# Side-chain swaps in a minibinder against a Culicinae glycoside hydrolase

The target was a glycoside hydrolase family 19 catalytic domain-containing protein from Culicinae.

Target sequence: MLTRKQLNDALAACGYSEVSSSLGTIIVNQINDMTNNSNEIAMFLAQVIHESGGFVHREEWNKGAGQSYVPYYGRGFIQLTHDYNYRAASLAIFGDERLVDEPNMVFDDLELSMRVSIWFWETIVRPKGGPRNNNFGLTTDAINGALEKPGSELARRRYQLYTNIARVFGIQNLAKEY

Starting minibinder: MKSVEELKEELRRLAREAAESRGSLSAAERDELAEAFAEALDELARQVPEPEVQGFFEANGLRPGRSAYRRLFQ

The two are predicted to dock like this:
Amino acid sequence: MLTRKQLNDALAACGYSEVSSSLGTIIVNQINDMTNNSNEIAMFLAQVIHESGGFVHREEWNKGAGQSYVPYYGRGFIQLTHDYNYRAASLAIFGDERLVDEPNMVFDDLELSMRVSIWFWETIVRPKGGPRNNNFGLTTDAINGALEKPGSELARRRYQLYTNIARVFGIQNLAKEY
Amino acid sequence: MKSVEELKEELRRLAREAAESRGSLSAAERDELAEAFAEALDELARQVPEPEVQGFFEANGLRPGRSAYRRLFQ
Repeated sequence: MLTRKQLNDALAACGYSEVSSSLGTIIVNQINDMTNNSNEIAMFLAQVIHESGGFVHREEWNKGAGQSYVPYYGRGFIQLTHDYNYRAASLAIFGDERLVDEPNMVFDDLELSMRVSIWFWETIVRPKGGPRNNNFGLTTDAINGALEKPGSELARRRYQLYTNIARVFGIQNLAKEY
Repeated sequence: MKSVEELKEELRRLAREAAESRGSLSAAERDELAEAFAEALDELARQVPEPEVQGFFEANGLRPGRSAYRRLFQ
């Protein structure tokens, strides 16, 4: 189970400040609902911290102006983008299409910003086998493997975040880089 | 080996080309631009610390998220 102290230690190990008390509670509760596997928690935190700049950024710059996917521009800590992802997340979370009708909810509601990040991990990232095979690189592949290939510095930096977090968690069975 | 400033100029040029060519490039042509951008970004990341890469993104409107740069080519 993730503690608030472990969340703070993970952020510090990645070079970021603590989050607010209310956001910290949201993060800890939702991560603990998702998994009790400490290695998966470390993998998840490394990727989401990296993608969101330490749980700071949760709306695409300039609201995606000029992009074909507007109004379903990136929102949430993992940047939920495109109508089909908003629809799929909405159906999974609520059983209806309210996020298609009201996409701003994903930014406006911190709980939902975090919840879509959990949904993305469970639906897109976890099935690619990273947590199951104790292989961090498969999570990078799932998120941006087309551009951040094995052996690249960009992929290596994500793994360094994971190993930093895993060490402050006291994880002995460190995941492979690939 | 390109300097940090040369790499930053190349990244800006590729981003500008992607933006100016939106709708006129094939999927394959966009993939080539995306791969060129990712290679230059990777080389920049080898030469500068992560906060400097992030600062470059912020200064050039490429926020948020570290994978967000791929949106230039979608």

Every structure and outcome here came from computational prediction, and none was measured at the bench.

## Helices 2 and 3 and the binder's loops

The first design, A38M/E50Q, ranked far lower than the starting binder. A38, in binder helix 2, had rested against target L147, while E50, in helix 3, had formed a salt bridge with target R157. The variant could not be placed reliably on the target. Methionine may have crowded a spot suited to a methyl group, and glutamine gave up the charge that paired with arginine, but either swap could have been responsible.

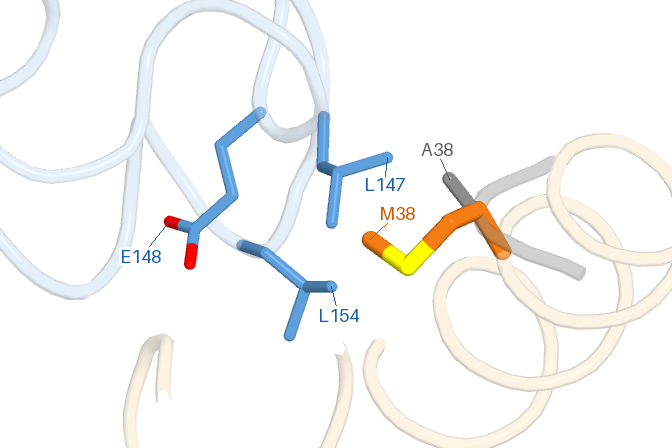
The A38M swap near target L147, E148 and L154, with the old side chain gray, the new one orange and target residues blue. These views use one predicted model apiece and draw its polar contacts as dashes; the discussion ignores those that don't recur across predictions.

R22Y/R63F, which changed two binder loops, ranked higher than the start. R22 had only grazed target G66 and Q67, whereas tyrosine lay against target S68 and H82. F63 lost arginine's hydrogen bond to target H57 but stayed against that ring and added target W61. Flat aromatic faces plausibly covered these surfaces better than flexible, charged chains, although this design could not divide the credit. Elsewhere, binder A45 gained contact with target L154 as binder D42 lost it. Both swaps were carried forward in what became the current lead.

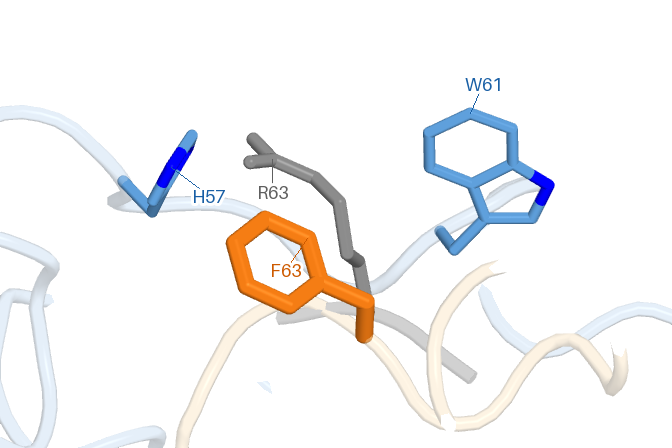
The R63F swap beside target H57 and W61.

## Helix 4 and the neighboring helix 3

R71K/F73R, both in binder helix 4, scored far below the current lead. R71 had made a salt bridge with target E60, donated a hydrogen bond to target Y69 and leaned on target T81. F73 had covered target L147. No dependable arrangement emerged for the variant. Lysine kept the charge without arginine's broad hydrogen-bonding head, and R73 put a charge where a ring had met a leucine, so both were plausible liabilities.

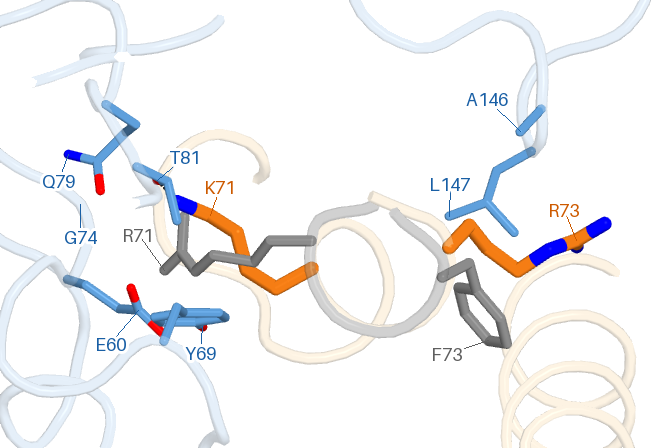
The R71K/F73R swaps, with target E60, Y69, T81 and L147 among the residues drawn.

Q54M/G61I was predicted to destabilize the complex severely. Binder Q54, in helix 3, had no consistent target partner, and binder G61, in a loop, had merely brushed target W61, yet the variant's position on the target became uncertain. The contacts did not explain this. One possibility was that the loop needed glycine's backbone freedom, which branched isoleucine lacks.

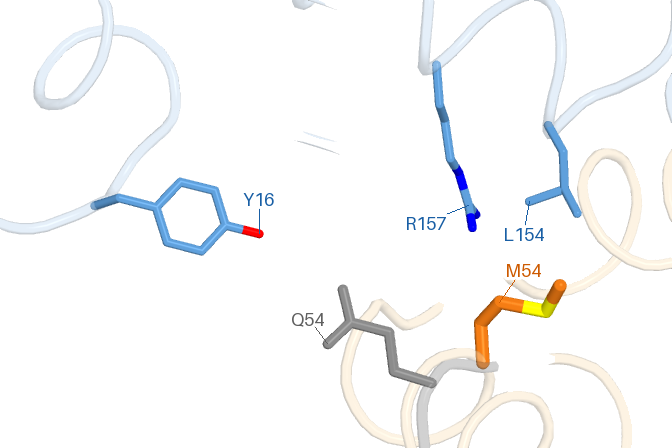
The Q54M swap laid onto the earlier design's pose, near target Y16, L154 and R157.

On its own, R71V ranked lower than the current lead. Valine still touched target Y69 and T81, but the salt bridge to target E60 and the hydrogen bond to target Y69 disappeared. Binder F63 also moved off target H57 toward E60. Nonpolar contact apparently could not replace what arginine's long, charged side chain had supplied.

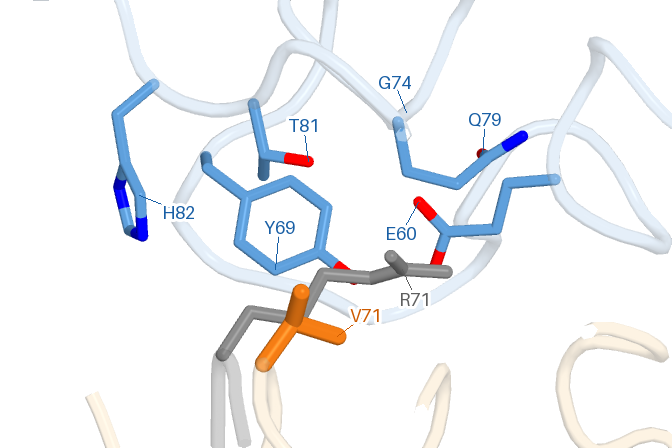
The R71V swap among target E60, Y69, Q79, T81 and H82.

The combination F63R/R71V scored far below the current lead. It removed the binder's ring from target H57 and W61 along with the salt bridge to target E60, and the prediction no longer settled on a trustworthy complex. Because R71V alone had cost less, phenylalanine at 63 appeared to help hold this region, at least when R71 was absent.

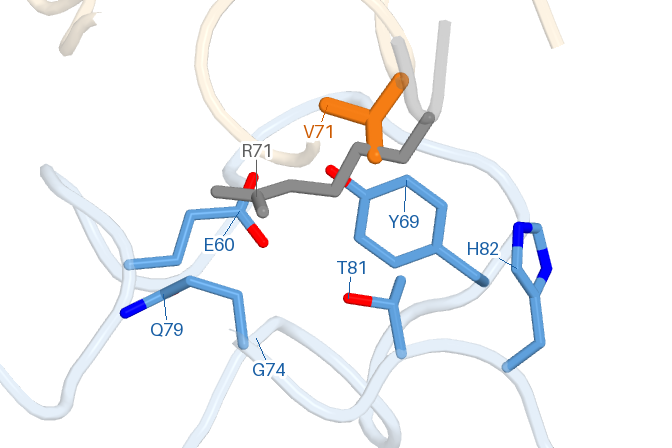
The R71V swap of the F63R/R71V design, near target E60, Y69 and T81.

## From the L154 patch toward W61

With L41R, in binder helix 2, the ranking fell far lower. L41 had made a leucine-to-leucine contact with target L154, and the arginine variant found no well-defined placement. Burying a charged group against that nonpolar side chain would be costly, and the target's nearby R157 and R158 may have made a positive charge less welcome still.

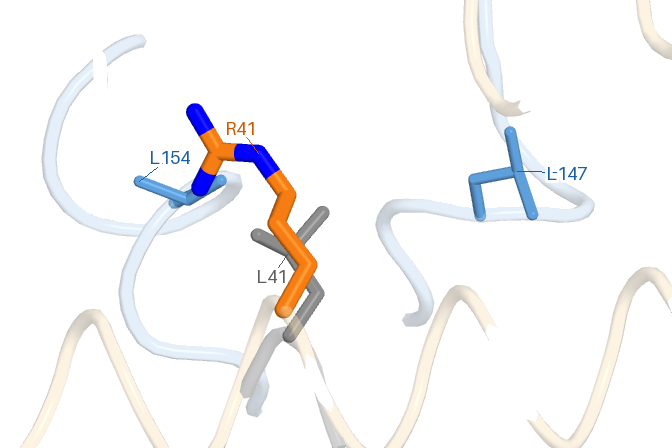
The L41R swap laid onto the earlier design's pose, beside target L147 and L154.

E58M, in binder helix 3, was predicted to destabilize the complex greatly. The glutamate had made only glancing contact with target W61, so the interface offered little explanation for why the variant could not be docked with any certainty. Trading a charged, largely exposed residue for a greasy one might have affected the binder itself.

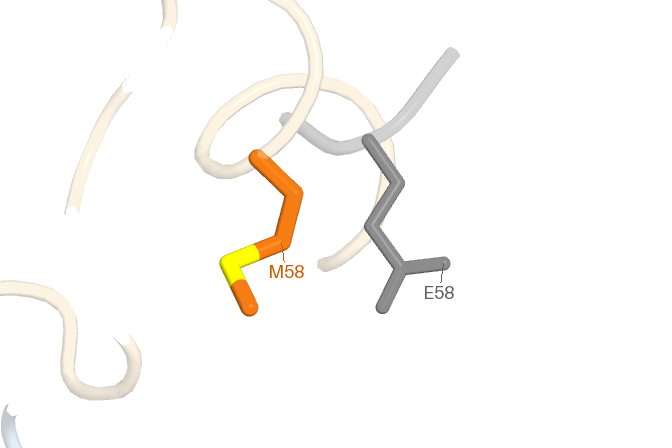
The E58M swap laid onto the earlier design's pose, with no target residue close enough to be drawn.

## Around target T81 and L147

R70N, in binder helix 4, scored above the current lead. Arginine had reached to the backbone of target I143 and lain along target N144. The shorter asparagine instead touched target T81 and hydrogen-bonded to it. Binder R66 left target H50 and settled against target I78, bonding to its backbone, while binder V53 gained contact with target L154. Binder Y69 lost its hydrogen bond to target N144. A compact amide seemed to suit the threonine and may have left R66 room to seat itself. The current lead now carried R22Y/R63F/R70N.

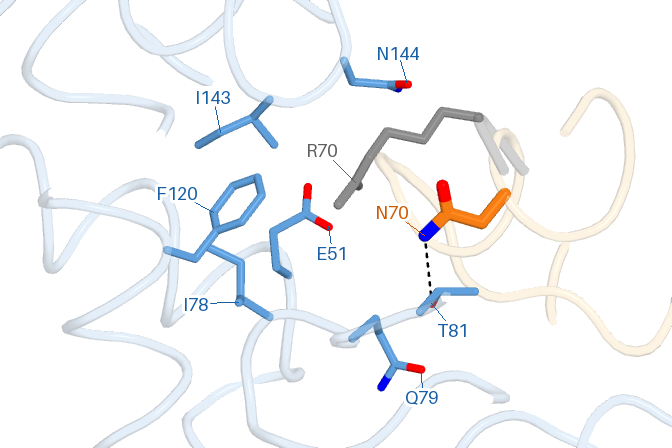
The R70N swap among target I78, Q79, T81, I143 and N144.

A34E/F73H ranked far lower than this new lead, and the binder shifted on the target. Position 34, in binder helix 2, only skimmed the area of target L147 with either side chain. Histidine at 73 left target L147 for Y84, while binder Y22 lost target S68 and binder R66 lost hydrogen bonds to target E51 and I78. Losing phenylalanine's nonpolar contact was a reasonable suspect, but the added glutamate could not be excluded.

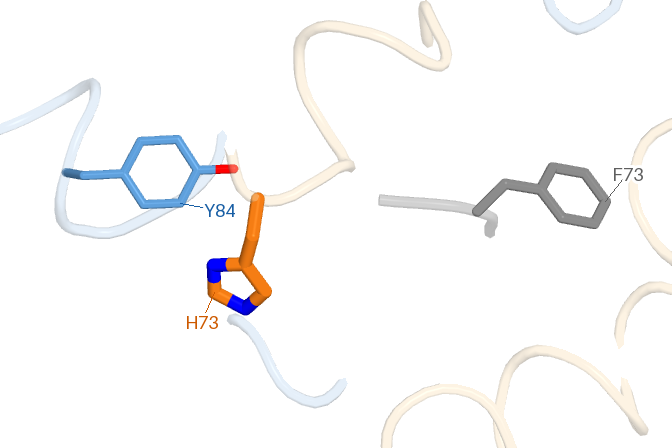
The F73H swap near target Y84, with the old binder laid onto the new pose.

R71H also scored below the current lead, by a smaller margin. In the lead, R71 paired with target E60, hydrogen-bonded to the backbone of target W61 and lay along target Q67, to which its own backbone bonded. Histidine turned to target Y69 and T81, making a hydrogen bond to the latter, and binder R66 came away from target I78. Even a new salt bridge between binder E35 and target K149 did not compensate. Histidine, shorter and mostly neutral, was probably a poor partner for E60.

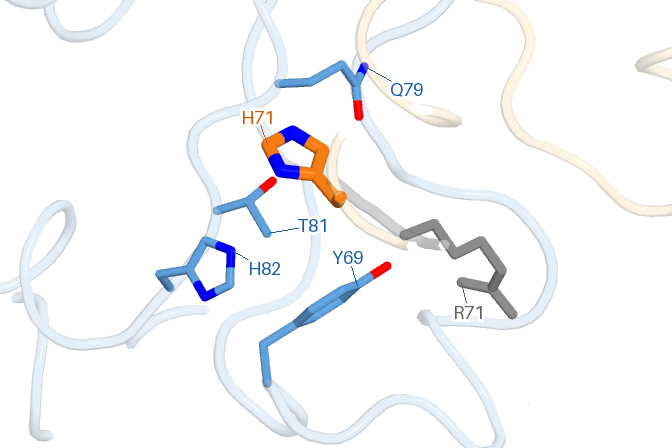
The R71H swap near target Y69, Q79, T81 and H82, with the old binder laid onto the new pose.

## Target L154 and the loop from E60 to Y69

For L41V, the prediction was a large destabilization of the complex. Where binder L41 had met target L154, the variant yielded no credible bound arrangement. Valine is nonpolar too, but it is shorter and less comfortable in a helix. Read alongside L41R, this suggested that the position needed leucine's reach and shape as well as its hydrophobicity.

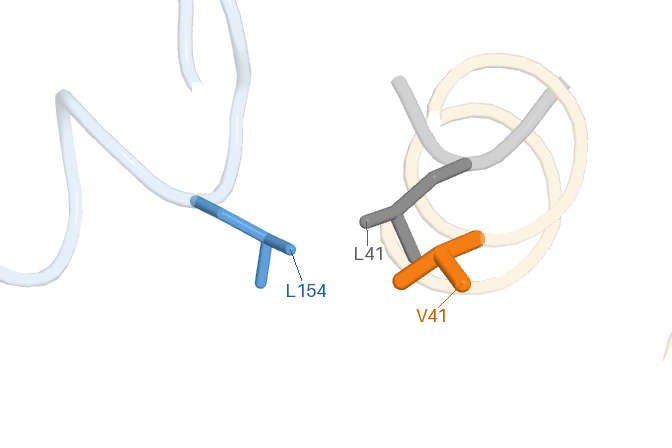
The L41V swap facing target L154.

R71W ranked lower than the current lead. Tryptophan kept contact with target Q67 but lost the salt bridge to target E60 and the hydrogen bonds to target W61 and Q67. Binder Q74 picked up target H82, without making good the loss. Valine, histidine and tryptophan had each dropped the E60 pairing, which pointed to charge and hydrogen bonding mattering more here than bulk.

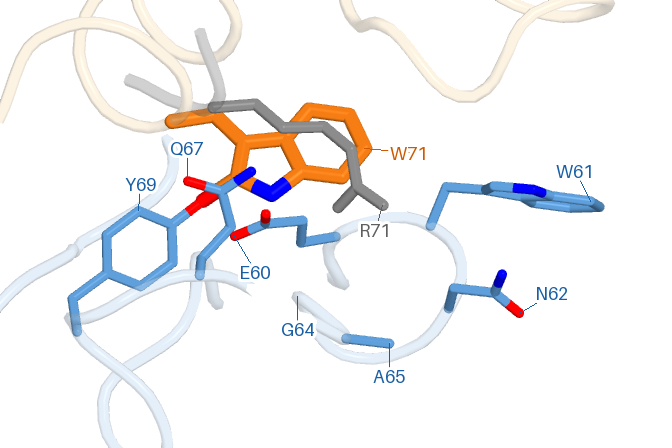
The R71W swap beside target E60, W61, Q67 and Y69.

P64S/F73L scored far below the current lead. Proline and serine alike, in the binder loop before helix 4, only just reached target E51. Leucine at 73 did not maintain phenylalanine's contact with target L147, and binder R66 lost its backbone hydrogen bond to target E51 and its contact with target I78. Proline may have braced the approach to R66, or the larger ring may have steadied the helix; the paired swaps left this open.

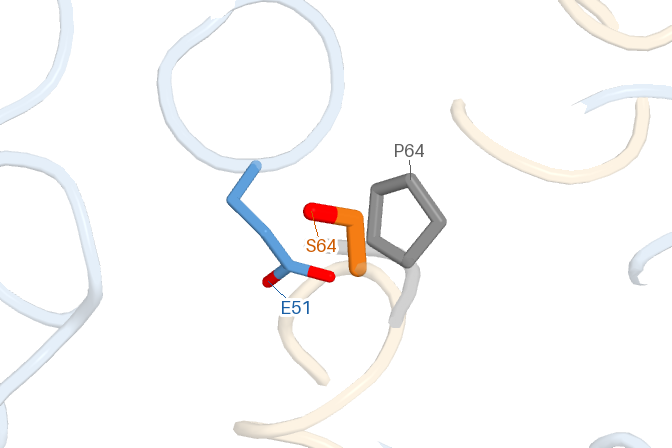
The P64S swap next to target E51.

## Target S68 and R157

Restoring the original loop residue with Y22R ranked far lower than the current lead. Tyrosine had rested on target S68, but arginine scarcely reached target Q67. The effects spread: binder N70 gained target N144 and L147, binder V53 lost target L154, and binder R66 lost its bond to the target I78 backbone. This single swap showed that Y22 mattered in the lead, perhaps by keeping the whole binder in register.

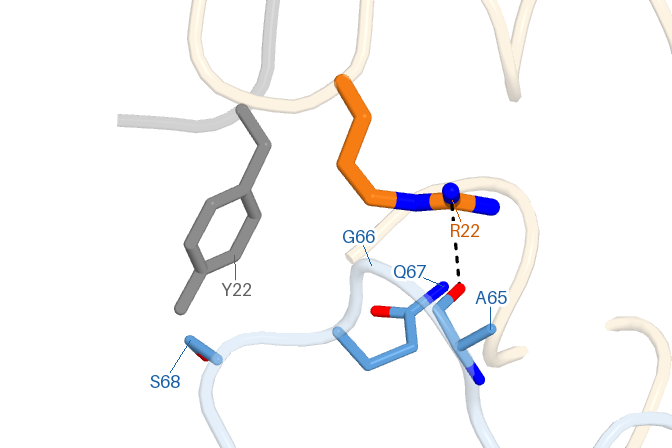
The Y22R swap alongside target A65, G66, Q67 and S68.

A38S/E50P was predicted to destabilize the complex sharply, and its binding mode was left unresolved. Serine put a hydroxyl where binder A38 had met target L147. Proline removed the salt bridge from binder E50 to target R157 and constrained the backbone at the start of helix 3. As with A38M/E50Q, the two positions changed together, so neither could be singled out.

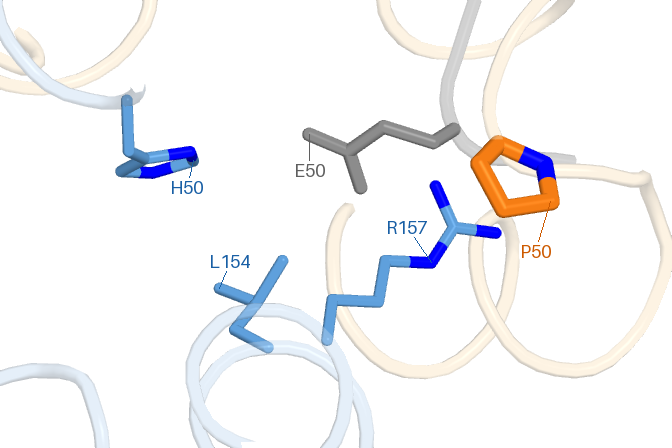
The E50P swap near target H50, L154 and R157.

## The complex and the target's preferences

The best design overall was R22Y/R63F/R70N, which ranked far higher than the start and had a confidently predicted interface.

Final sequence: MKSVEELKEELRRLAREAAESYGSLSAAERDELAEAFAEALDELARQVPEPEVQGFFEANGLFPGRSAYNRLFQ

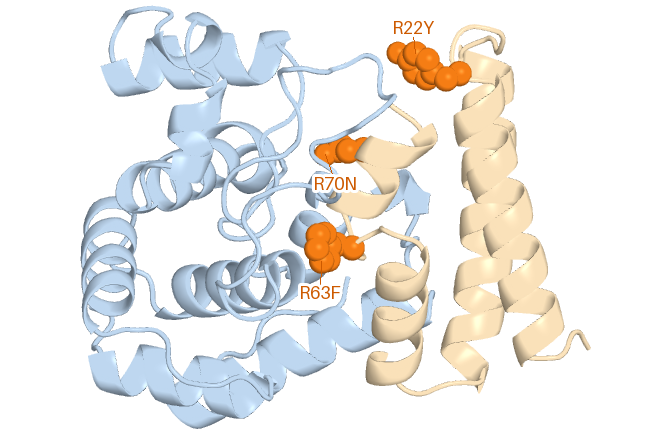
The whole final complex, with the target pale blue, the binder pale orange and the side chains that differ from the start as orange spheres.

The predictions favored nonpolar cover for the target's two leucines. Binder L41, helped by A45 and V53, met target L154, while binder F37, A38, Y69 and F73 gathered around target L147. Binder E50 supplied an acidic partner for target R157. The evidence was firmest for leucine at 41, since A38, E50 and F73 were changed only in paired swaps.

Across the polar part of the site, the predictions favored arginine at binder 71 for target E60 and a short amide at binder 70 for target T81. Binder R66 was never swapped, but its contact with target I78 weakened in several lower-ranking designs. In the binder's loops, aromatic rings were preferred to arginine: tyrosine at 22 against target S68 and, on less direct evidence, phenylalanine at 63 against target H57.

The changes to avoid, by these predictions, were a charged or shortened side chain at binder 41, a neutral one at 71 and a return to arginine at 22. E58M and Q54M/G61I added a further caution: binder positions with little target contact were not necessarily free to accept hydrophobic swaps.